User: The target is the monofunctional chorismate mutase of Salmonella typhimurium.

Target sequence: DSVTSVSLGALLTALNERMLLMKDVAAYKMKHHLPIEDFTREQNVFAEAEEEAKNNGLDPHSITPFIRSLMDASKAIQYRYLAQWRTGSEPSFPIQTLSVTRQRIRQLDNQMLIIISQRLMVGAFSHDDMVWLRAQFNAPNLNESDISNVLAALSLVRRAR

Starting nanobody, numbered sequentially: EVQLLESGGGEVQPGGSLRLSCAASGFTFSNAIMSWYRQAPGKQREWVSIIFRDDLTLYAESVKGRFTISRDNAKNTLYLQMSSLRAEDTAVYYCARWPVLRGGRSPSPPIVYWGQGTLVTVKP

Model: All structures and effects on binding here are computed, not measured, and reflect how a predictive model judges the interface.

User: What do the binder changes Y59S, P99N and L101I do together?

Model: Predicted binding is essentially unchanged, so the start remains the baseline. Binder position 59 still only grazes target T13, and 99 keeps its backbone hydrogen bond to target Q118. In CDR3, I101 stays against target M121 but trades contact with Q118 for a backbone hydrogen bond to R159. Gains and losses may offset each other.

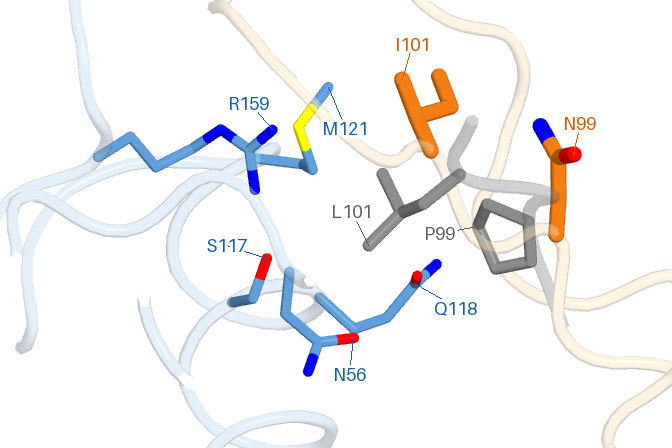
Binder changes L101I and P99N near target Q118, M121 and R159, with old side chains gray, new ones orange and target residues blue. Dashes in these pictures mark polar contacts in a single prediction; the text follows the consensus of the predictions, so the two can differ.

User: What about L101S alone?

Model: Predicted binding is improved, and this candidate becomes the baseline. The leucine lies against target Q118 and M121, while the smaller, polar serine touches only M121. These contacts do not explain the gain.

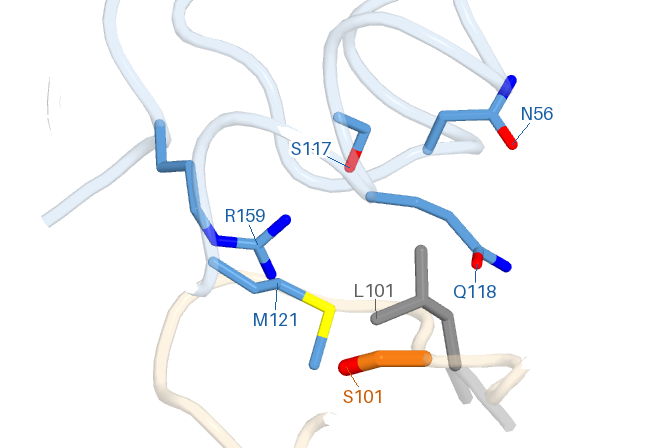
Binder change L101S beside target Q118, M121 and R159.

User: And P99V, in the same loop?

Model: It probably reduces predicted binding, so proline stays. The proline's backbone hydrogen bonds to target Q118, whereas valine merely brushes Q118 and M121. Binder F52 and L58 also lose contact with target I114 and Q111, respectively, which suggests that the effect spreads to CDR2.

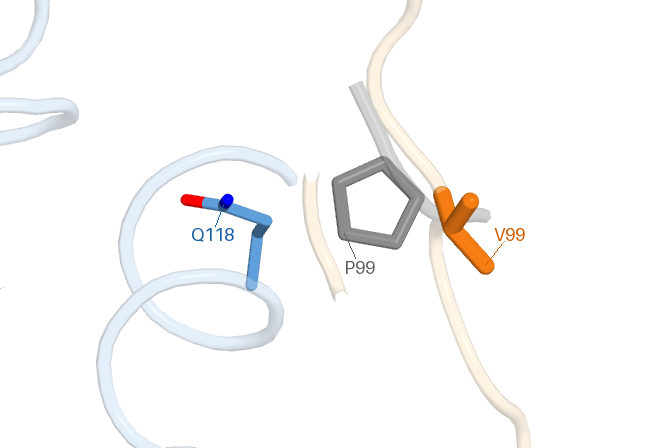
Binder change P99V beside target Q118.

User: How does L56S fare in CDR2?

Model: Predicted binding is greatly improved, and S56 joins the baseline. Like leucine, serine rests against target Q107, but it adds a hydrogen bond to Q111. The backbone of binder T57 now bonds to target R104, and binder L58 reaches target A14. A small hydroxyl side chain plausibly suits this polar stretch of helix and lets its neighbours settle in.

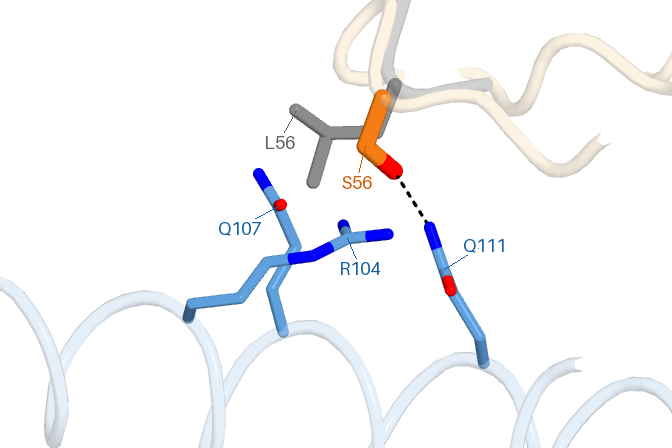
Binder change L56S among target R104, Q107 and Q111.

User: What if S101L now puts the leucine back?

Model: Predicted binding stays about the same, and the baseline keeps S101. In this background, serine contacts target M121 and hydrogen bonds to R159. Leucine gives up that bond but touches target Q118 as well as M121, apparently an even trade. Serine's earlier advantage seems to depend on context.

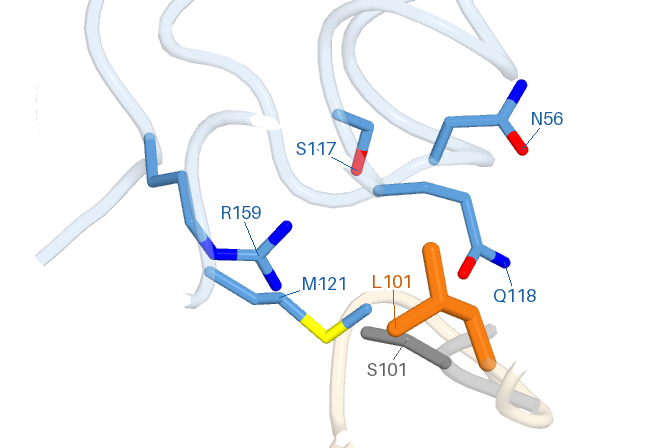
Binder change S101L near target Q118, M121 and R159.

User: What happens with S56L, S101L and I111G combined?

Model: This candidate has greatly reduced predicted binding and is dropped. Binder L56 touches target Q111 without hydrogen bonding to it, and binder T57 loses its bond to target R104. Binder L101 spreads over target N56, S117, Q118 and M121, while glycine at 111 skims target M121 where isoleucine has no stable contact. Undoing L56S likely contributes, given its effect alone, but the share of I111G is unknown.

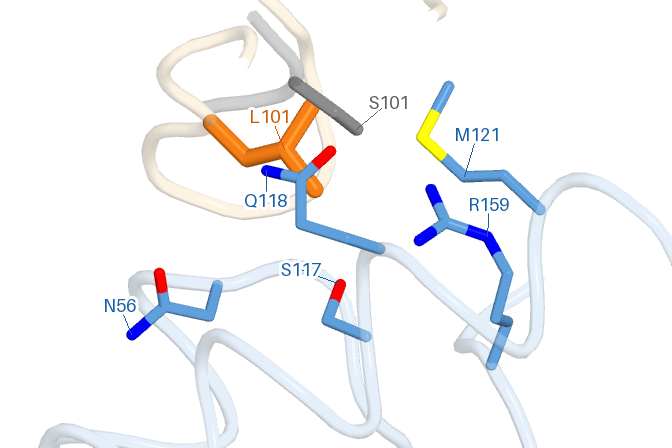
Binder change S101L with target N56, S117, Q118 and M121.

User: What does P110I do in CDR3?

Model: Predicted binding is reduced, so the baseline holds. Isoleucine keeps the proline's contacts with target M121 and V122 and adds Q118. However, binder S56 no longer rests on target Q107, binder L58 leaves target Q111, and binder S101 loses its bond to target R159. The rigid proline may help position the loop.

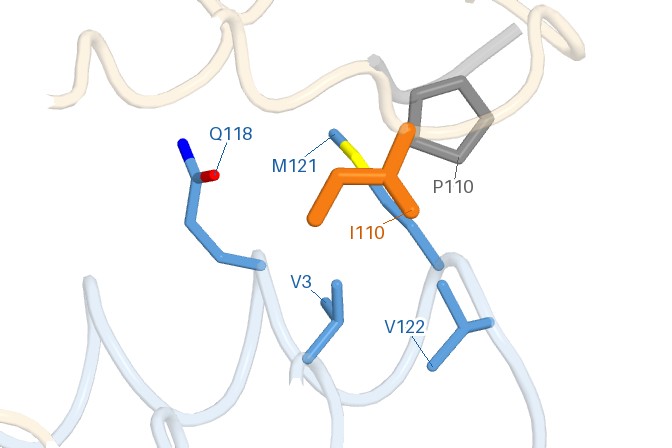
Binder change P110I near target Q118, M121 and V122.

User: How about L58Y?

Model: It sharply reduces predicted binding, and leucine is retained. Binder L58 nestles against target T13, A14 and Q111, bridging two helices. With tyrosine, the binder cannot be placed reliably, so there are no new contacts to interpret. The larger ring may simply not fit.

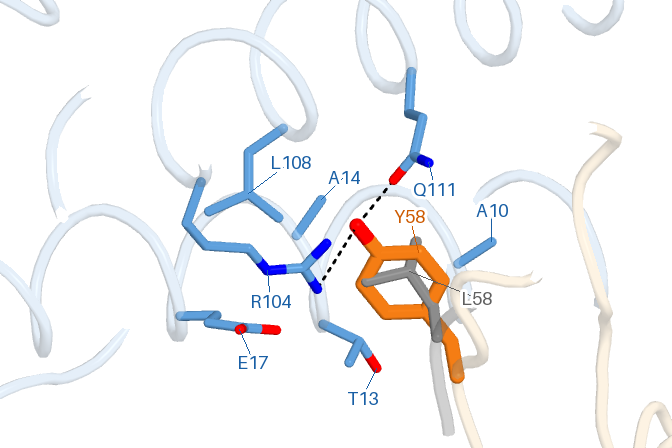
Binder change L58Y among target T13, A14, L108 and Q111.

User: And S101Q?

Model: There is little difference in predicted binding, so serine stays. Glutamine leans on target Q118 in place of the serine's contacts with M121 and R159. Binder position 101 appears to accept several ways of meeting this patch.

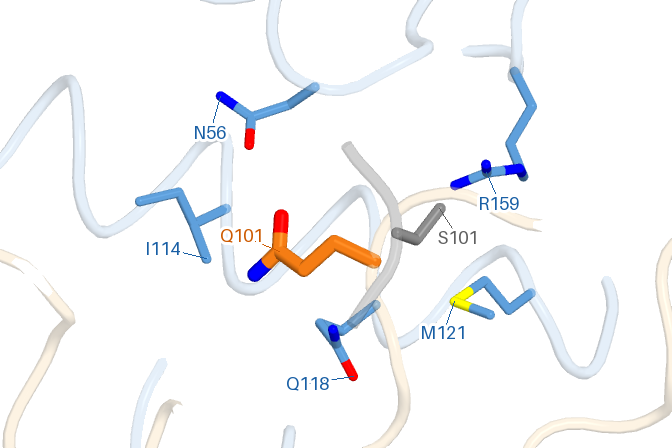
Binder change S101Q near target Q118, M121 and R159.

User: What comes of combining P99V, S101L and S106A?

Model: Predicted binding is improved, and all three changes enter the baseline. Binder V99 loses the proline's hydrogen bond and close contacts, only grazing target Q118 and M121. Binder L101 keeps contact with target M121 and bonds to R159 through its own backbone. Alanine at 106 reaches target M121, where serine has no lasting contact.

Nearby, binder V100 meets target Q118, binder I111 meets target M121, and the backbone of binder G103 bonds to target R159. This suggests that CDR3 settles differently as a whole. No single change gets the credit: P99V alone is probably unfavorable on an earlier baseline, S101L alone is neutral, and S106A is not isolated.

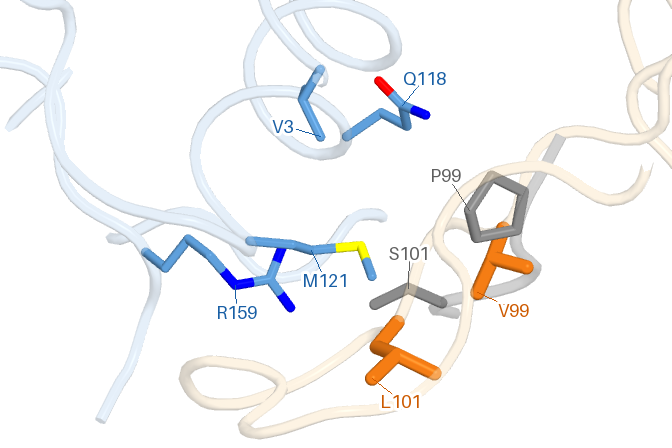
Binder changes S101L and P99V near target Q118, M121 and R159.

User: What about F52Y, V100F and L101E together?

Model: Predicted binding is greatly reduced, and none is kept. In the baseline, binder F52 covers target Q111, I114 and I115, while binder V100 and L101 engage target Q118, M121 and R159. This candidate has no dependable modelled placement. A hydroxyl beside the isoleucines, added bulk or a new negative charge could each be responsible.

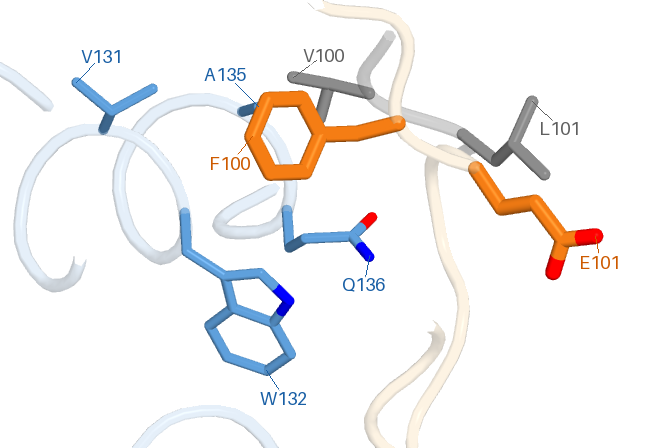
Binder changes V100F and L101E, with the old binder overlaid on the new pose, near target V131, W132, A135 and Q136.

User: How does I111P fare?

Model: The result is a large reduction in predicted binding, so isoleucine remains. In this baseline, binder I111 sits against target V3, M121 and V122, and its backbone hydrogen bonds to target Q118. Proline holds none of these contacts, and the binder shifts on the target. Its short ring and lack of a backbone NH could account for both losses.

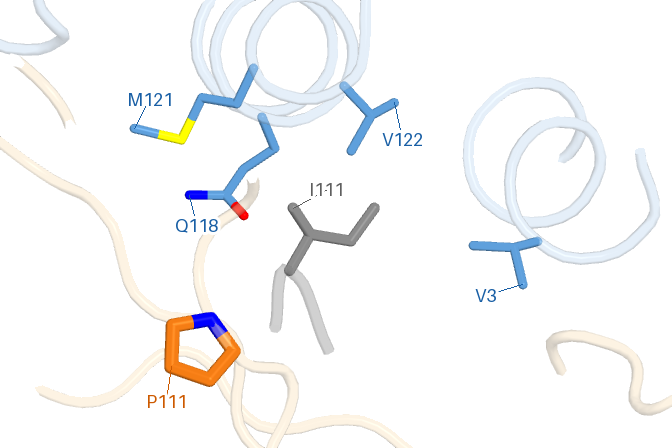
Binder change I111P among target V3, Q118, M121 and V122.

User: What does W98L do?

Model: Predicted binding is probably reduced, and the baseline keeps W98. Tryptophan spans target S7, I115 and Q118, whereas leucine reaches only Q118. The salt bridge from binder K64 to target E17 also disappears. The broad ring seems better suited to linking these helices.

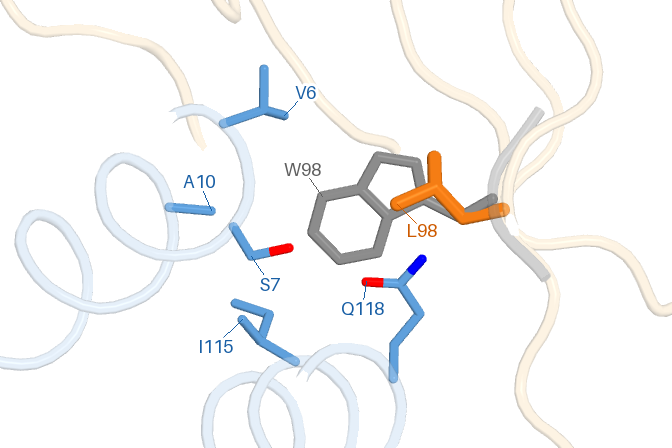
Binder change W98L near target S7, I115 and Q118.

User: And V112L?

Model: It likely reduces predicted binding, so valine stays. Valine lightly touches target V6 and Q118. Leucine presses more closely on target V6, but binder W114 loses its own contact there, so the longer side chain may just displace a useful neighbour.

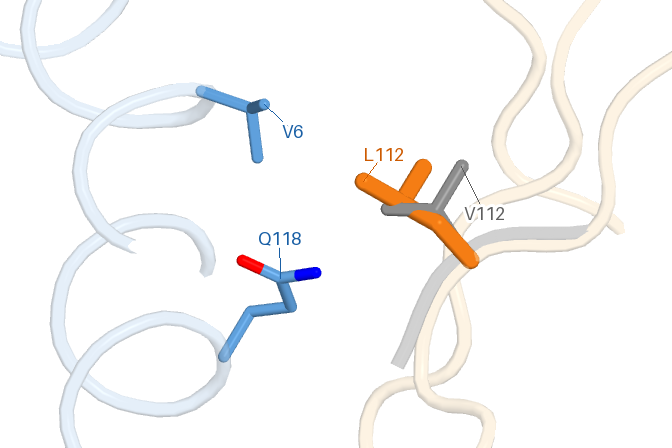
Binder change V112L beside target V6 and Q118.

User: Which design is best overall?

Model: It is the one carrying L56S, P99V and S106A, with position 101 back at its original leucine. Its predicted binding is greatly improved over the start, and its interface is modelled with confidence.

Final sequence: EVQLLESGGGEVQPGGSLRLSCAASGFTFSNAIMSWYRQAPGKQREWVSIIFRDDSTLYAESVKGRFTISRDNAKNTLYLQMSSLRAEDTAVYYCARWVVLRGGRAPSPPIVYWGQGTLVTVKP

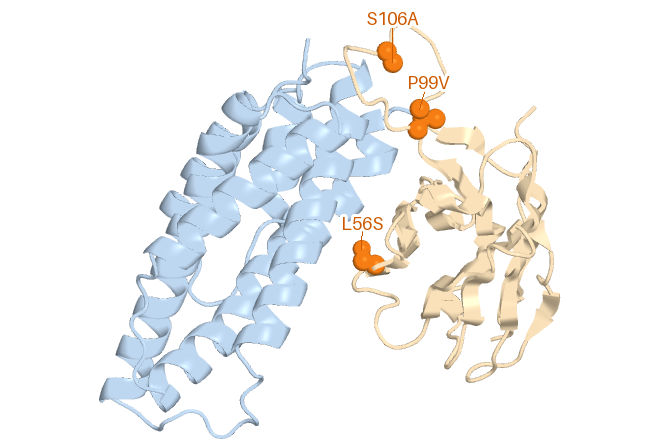
The whole final complex, with the target pale blue, the binder pale orange and the side chains from L56S, P99V and S106A as orange spheres.

User: What does this target want from a binder?

Model: The predictions favor a close hydrophobic fit along its helices, edged with hydrogen bonds. In the binder's CDR2, that means a small polar residue at 56 for target Q107 and Q111, and leucine at 58 for target T13, A14 and Q111. Binder F52 covers target I114 and I115, though it is never varied alone.

In CDR3, they favor isoleucine at 111 against target V3, M121 and V122, and probably a large aromatic at 98. Binder V99, L101 and A106 are favored as a set, with the loop's backbone bonding to target R159, although 101 alone is fairly tolerant. The unvaried framework also takes part: binder Y37 and W114 meet target V6, binder W47 covers target G9, A10 and T13, and binder R45 and K64 pair with target D1 and E17.

In the binder, the predictions argue against leucine at 56, tyrosine at 58, isoleucine at 110, proline at 111, the combination of F52Y, V100F and L101E, and probably leucine at 98 or 112. They favor extra local contact less than a good fit across the whole interface.